Scientist: The target is a nuclear transport factor 2 family protein from Actinomycetota: MTVESTALQDQLDIMRLHHRYAWCLDHRDWSGLAGCFVDDAVVDYGTLGGDLVGAATVADFCRSVLEGLDASQHLIGNTMADVDGDEATATCYFQAQHVFVSDNGANTYLVAGTYTDQLRRVSDGWRIVRRTLTPMWRDGNAGVFAEAAARLAART

The starting minibinder is: RIVIFGDEEEEKEFEKLWQYFAELIKLRRAREKLEKNEDLNPEGKKELKKLDKKFDKLYEKMMKLAKKMEN

Colleague: Every structure and every judgment of binding here comes from computation rather than measurement.

Scientist: The first round is Y59H. Tyr59, in the binder's second helix, rests against the target's Ala146 and Ala150. Would the complex be more or less stable?

Colleague: About equally stable, by prediction. His59 keeps Ala146, lets go of Ala150 and hydrogen-bonds to the target's Glu147. The polar bond may offset the lost packing. The starting design remains the template, the best so far, on which each substitution is made.

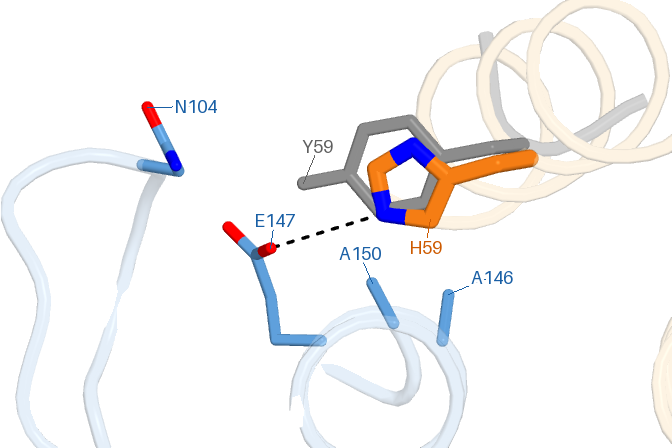
Y59H beside the target's Ala146, Glu147 and Ala150, with the old side chain gray, the new one orange and target residues blue. These views use one predicted model apiece and draw its polar contacts as dashes; a bond that most other predictions lack is treated as absent in the text.

Scientist: Ala66, in the same helix, touches the target's Ala142. Does A66V undermine what the template does well?

Colleague: Yes, predicted binding falls sharply. Val66 reaches the target's Ala142 and Gly143, but the binder's Leu17, Met62 and Met63 each lose a contact. The helices probably sit too close here for a larger side chain, so we keep alanine.

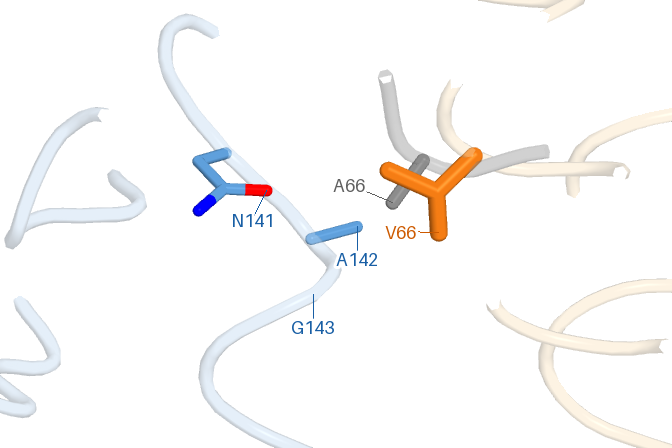
A66V with the target's Asn141, Ala142 and Gly143.

Scientist: Next is L17Y/D52E. The binder's Leu17, in the first helix, touches the target's Ala142, and its Asp52, in the second, forms a salt bridge with the target's Arg155. Gain, loss or no change?

Colleague: No real change is predicted, so the template stays. Tyr17 still meets Ala142 and adds hydrogen bonds to the target backbone at Ala142 and Ala146, while Glu52 has no lasting contact. The effects may cancel, or both may be small.

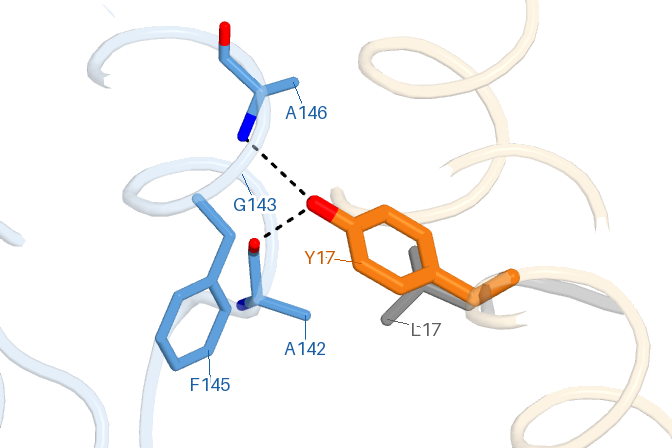
L17Y with the target's Ala142, Phe145 and Ala146.

Scientist: Does Y59F/M63Y reduce binding? The binder's Tyr59 covers the target's Ala146 and Ala150, and its Met63, one turn along, lies across Gly143, Ala146 and Glu147.

Colleague: Yes, the predicted drop is large, and the pair is discarded. Phe59 keeps both alanine contacts, while Tyr63 holds Ala146 and Glu147 but misses Gly143. A rigid ring may fit this shallow surface less well than flexible methionine, though the missing hydroxyl at 59 could also matter.

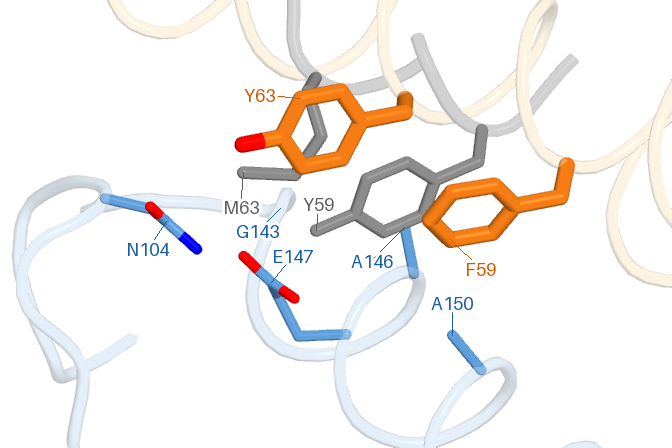
Y59F/M63Y with the target's Gly143, Ala146, Glu147 and Ala150.

Scientist: Give me a verdict on F14V/Y59M: tighter, looser or the same? Phe14, in the binder's first helix, meets the target's Leu48, Tyr109 and Arg138, while Tyr59 sits on that alanine pair.

Colleague: Much looser in the prediction, so neither is kept. Val14 reaches only Leu48, although Met59 touches the target's Ala146, Ala149 and Ala150. Valine probably leaves empty the space that phenylalanine fills, but with two aromatic rings removed together, I can't apportion the loss.

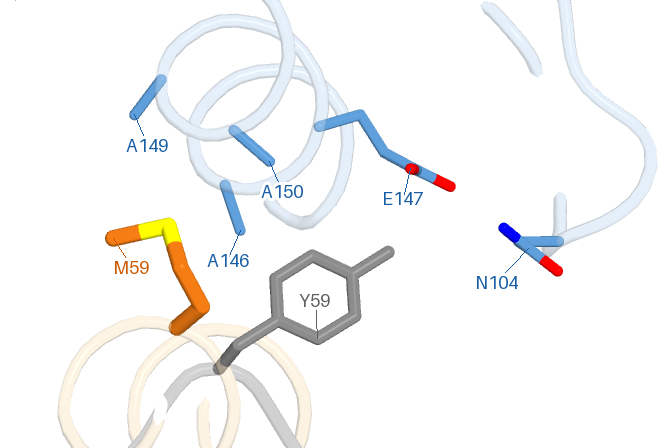
Y59M with the target's Ala146, Ala149 and Ala150.

Scientist: The binder's Phe5 lies along a target strand from Pro135 to Arg138, with a backbone hydrogen bond to Met136. Would F5W make the complex more or less stable?

Colleague: Its computed stability is about the same. Trp5 keeps the backbone bond and most of the packing, trading the target's Trp137 for Leu48. The site seems to have room for either ring, and Phe5 stays.

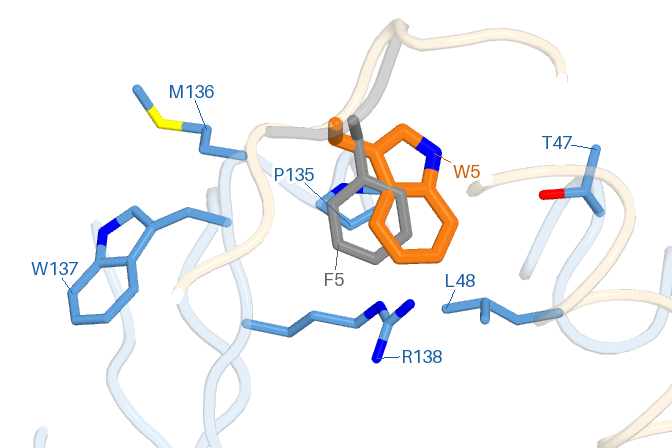
F5W with the target's Leu48 and Pro135 through Arg138.

Scientist: Met69, near the binder's C-terminus, only grazes the target's Arg138. Does M69Y undermine the template?

Colleague: Yes, it is predicted to bind less well and is set aside. Tyr69 also just brushes Arg138. Elsewhere, a few contacts appear and the binder's Met62 leaves the target's Phe145, but none of this clearly explains the decline.

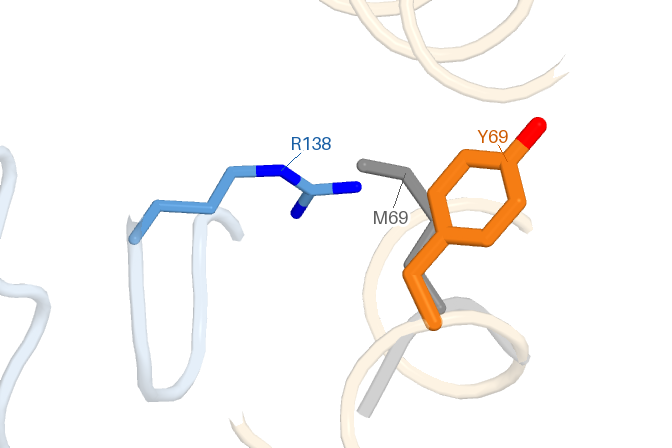
M69Y with the target's Arg138.

Scientist: What about I2L/F21I: gain, loss or no change? The binder's Ile2 touches the target's Asp139, and its Phe21, in the first helix, rests on Ser64, Val65 and Phe145.

Colleague: A predicted loss, leaving the template as it is. Leu2 moves to the target's Trp137, and Ile21 retains only Phe145. Phenylalanine spans two target helices, and isoleucine may be too short to do so, although the change at position 2 could contribute.

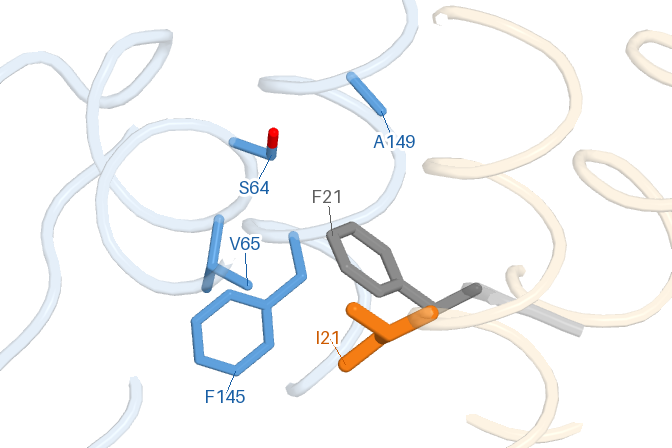
F21I with the target's Ser64, Val65 and Phe145.

Scientist: Y59G removes the binder side chain that covers the target's Ala146 and Ala150. Does it reduce binding?

Colleague: Yes, severely, according to the prediction. Gly59 hardly reaches Ala146, and the binder's Leu17 and Leu24 lose their contacts with that target helix. Glycine offers no side chain to pack and tends to destabilize helices, and either could explain the result. Tyr59 stays.

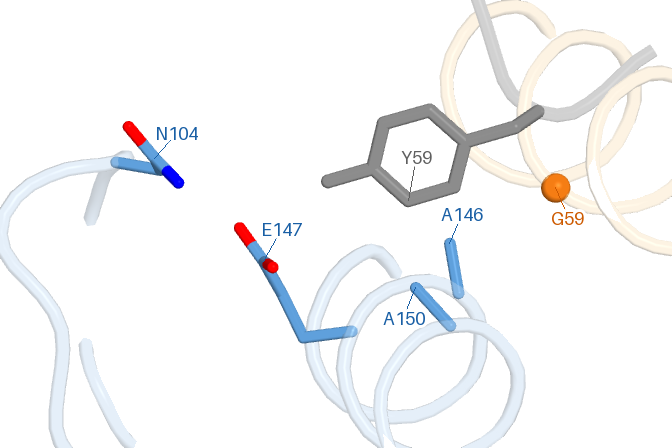
Y59G with the target's Ala146, Glu147 and Ala150.

Scientist: And your verdict on A66M, where the binder's alanine sits against the target's Ala142?

Colleague: Far looser, as modelled, and it is dropped. No reliable bound arrangement emerges, so I can't describe new contacts. Together with valine, it suggests that this spot lacks room for extra bulk, whether branched or flexible.

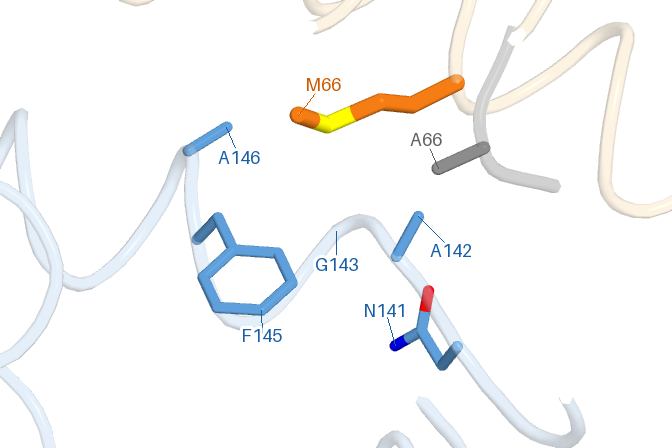
A66M with the target's Ala142, Gly143 and Ala146.

Scientist: Now R29N/M63Y. The binder's Arg29, in the first helix, forms a salt bridge with the target's Asp60, though it is also near the target's Arg63. The binder's Met63 lies on Gly143, Ala146 and Glu147. More or less stable?

Colleague: Much less stable, by prediction, so the template holds. Asn29 loses the salt bridge and only skims the target's Arg63 and Ser64. Tyr63 gives up Ala146 and hydrogen-bonds to the backbone of the target's Asn104. Both variants carrying M63Y fare poorly, which casts suspicion on it, but neither tests it alone.

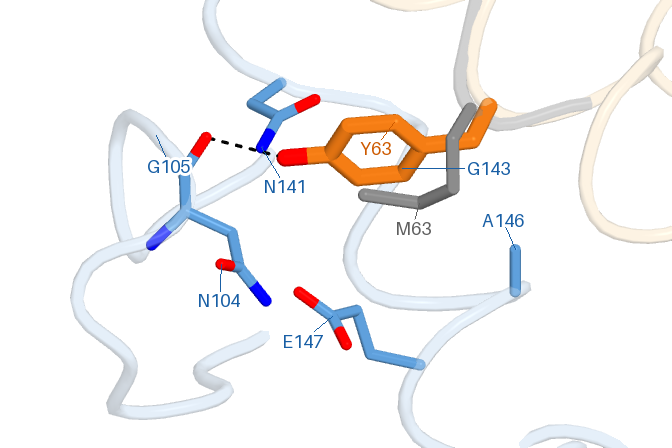
M63Y with the target's Asn104, Gly143, Ala146 and Glu147.

Scientist: Does Y59W/E70M undermine the template? The binder's Tyr59 is on the target's Ala146 and Ala150, and its Glu70, at the end of the second helix, touches Asn141.

Colleague: Yes, predicted binding is far weaker, and the pair is rejected. The binder's placement is too uncertain to read contacts from. Tryptophan may be too broad to fit against those alanines, but losing the glutamate could matter too.

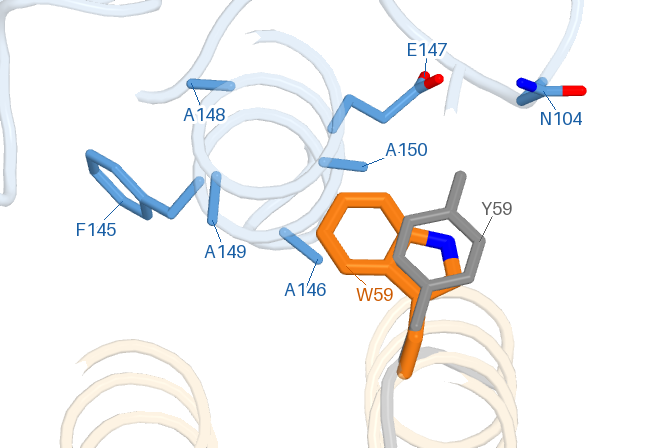
Y59W laid onto the template's pose, with the target's Ala146, Glu147 and Ala150.

Scientist: Then comes V3K/E11F. The binder's Val3 lies against the target's Arg138, and their backbones share a hydrogen bond. Glu11, in the binder's first helix, has no consistent contact. Gain, loss or no change?

Colleague: A predicted gain, and this becomes the template. Lys3 preserves the backbone bond and packing despite placing a positive charge near Arg138, and Phe11 reaches the target's Pro135. The binder's Met69 also gains a backbone hydrogen bond to Arg138, and its Glu70 touches Gly140. The binder may sit more snugly along this strand, though neither substitution can take sole credit.

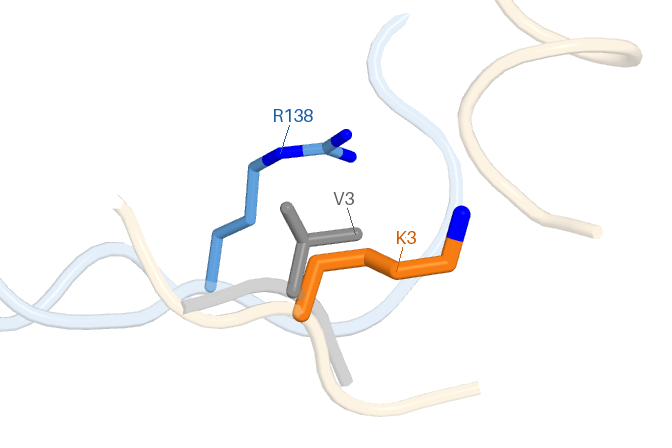
V3K with the target's Arg138.

Scientist: F11R replaces the binder's new phenylalanine, which touches the target's Pro135. Does it reduce binding?

Colleague: No, it increases predicted binding, so the template now carries Lys3 and Arg11. Arg11 has no steady partner on the target, while the binder's Phe5 gains the target's Val111. The ring on Pro135 appears dispensable. Arginine may suit an exposed position, or a target that is acidic overall, but the contacts don't settle the reason.

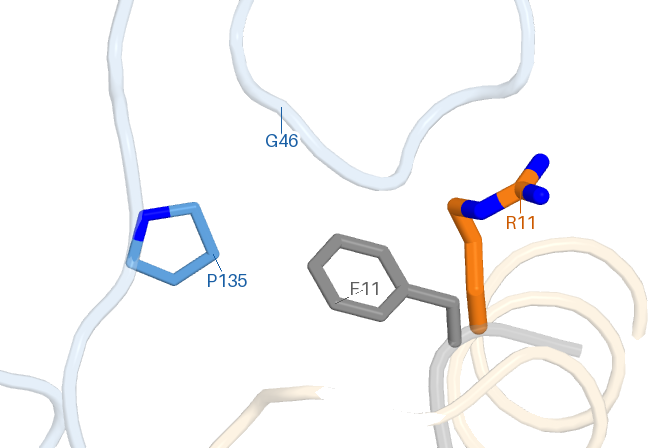
F11R with the target's Gly46 and Pro135.

Scientist: In this template, the binder's Glu70 touches the target's Gly140 and Asn141. Is E70M tighter, looser or the same?

Colleague: Looser, as computed, so Glu70 remains. Met70 touches the same two residues, but farther away the binder's Trp18 loses its hydrogen bond to the target's Thr47 and its contact with Phe61. A polar side chain may suit this loop better. It also means the Y59W/E70M result can't be pinned on tryptophan alone.

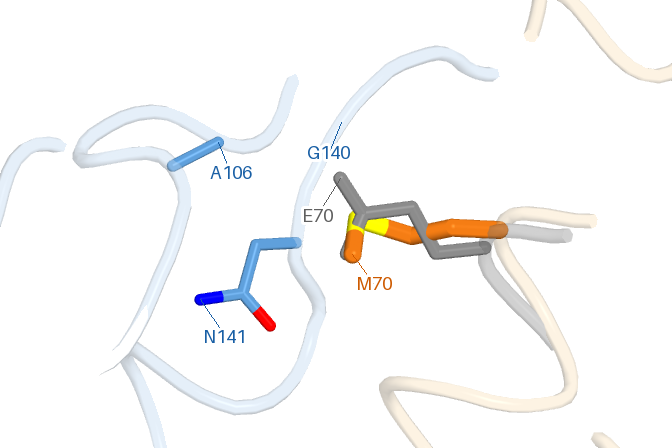
E70M with the target's Ala106, Gly140 and Asn141.

Scientist: Lys53, in the binder's second helix, makes no sustained contact with the target. Would K53R leave the complex more or less stable?

Colleague: About equally stable in the prediction. Arg53 doesn't engage the target either, and keeping the same charge away from the interface probably changes little. The template keeps Lys53.

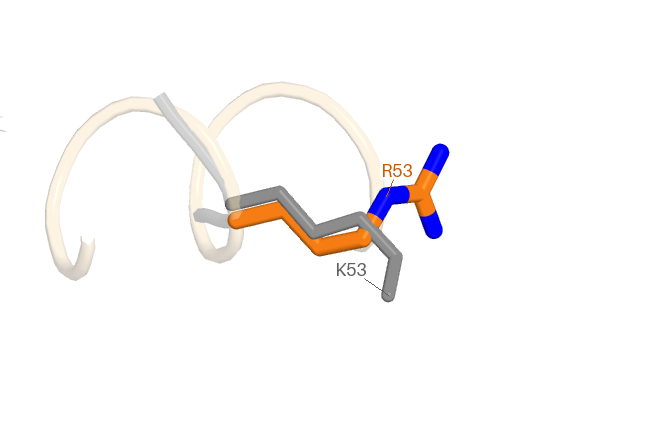
K53R, with no target residue close enough to be drawn.

Scientist: Which design comes out best overall?

Colleague: The one carrying V3K/E11R relative to the start. It is predicted to bind better than the starting design, with a confidently modelled interface: RIKIFGDEEERKEFEKLWQYFAELIKLRRAREKLEKNEDLNPEGKKELKKLDKKFDKLYEKMMKLAKKMEN

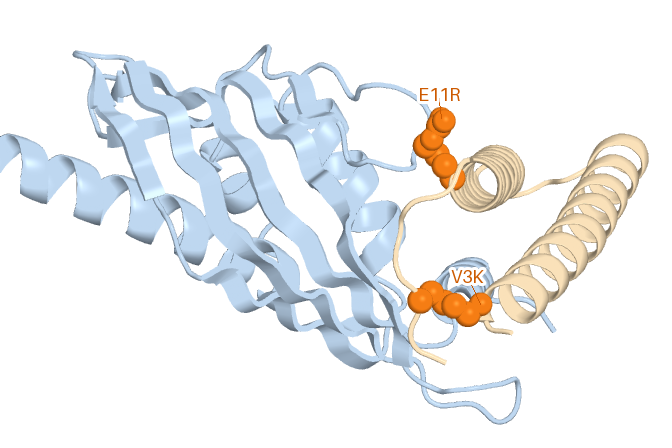
The final complex, with the target pale blue, the binder pale orange and the side chains changed by V3K/E11R as orange spheres.

Scientist: So what does this target want from a binder?

Colleague: The predictions favor backbone pairing along its exposed strand. Binder positions 3 and 5 hydrogen-bond to the target's Arg138 and Met136, with either phenylalanine or tryptophan fitting at 5, and the binder's Glu10 adds a salt bridge to Arg138. Lysine at 3 with arginine at 11 is the best combination seen, although Arg11 makes no steady contact.

On the binder's first helix, they favor keeping the large aromatics. Phe14 meets the target's Thr47, Tyr109 and Arg138, while Trp18 and Phe21 share Val65 and Phe145. The binder's Arg29 pairs with the target's Asp60. Variants that shrink 14, 21 or 29 fare worse, though each carries a second substitution, and Trp18 is never varied.

Against the target's alanine-rich helix, they favor a close fit from the binder: tyrosine or histidine at 59, flexible methionines at 62 and 63, and little alanine at 66, with polar glutamate at 70 beside the adjoining loop. They disfavor extra bulk at 66, glycine at 59, tyrosine at 69, methionine at 70 and, less certainly, tyrosine at 63.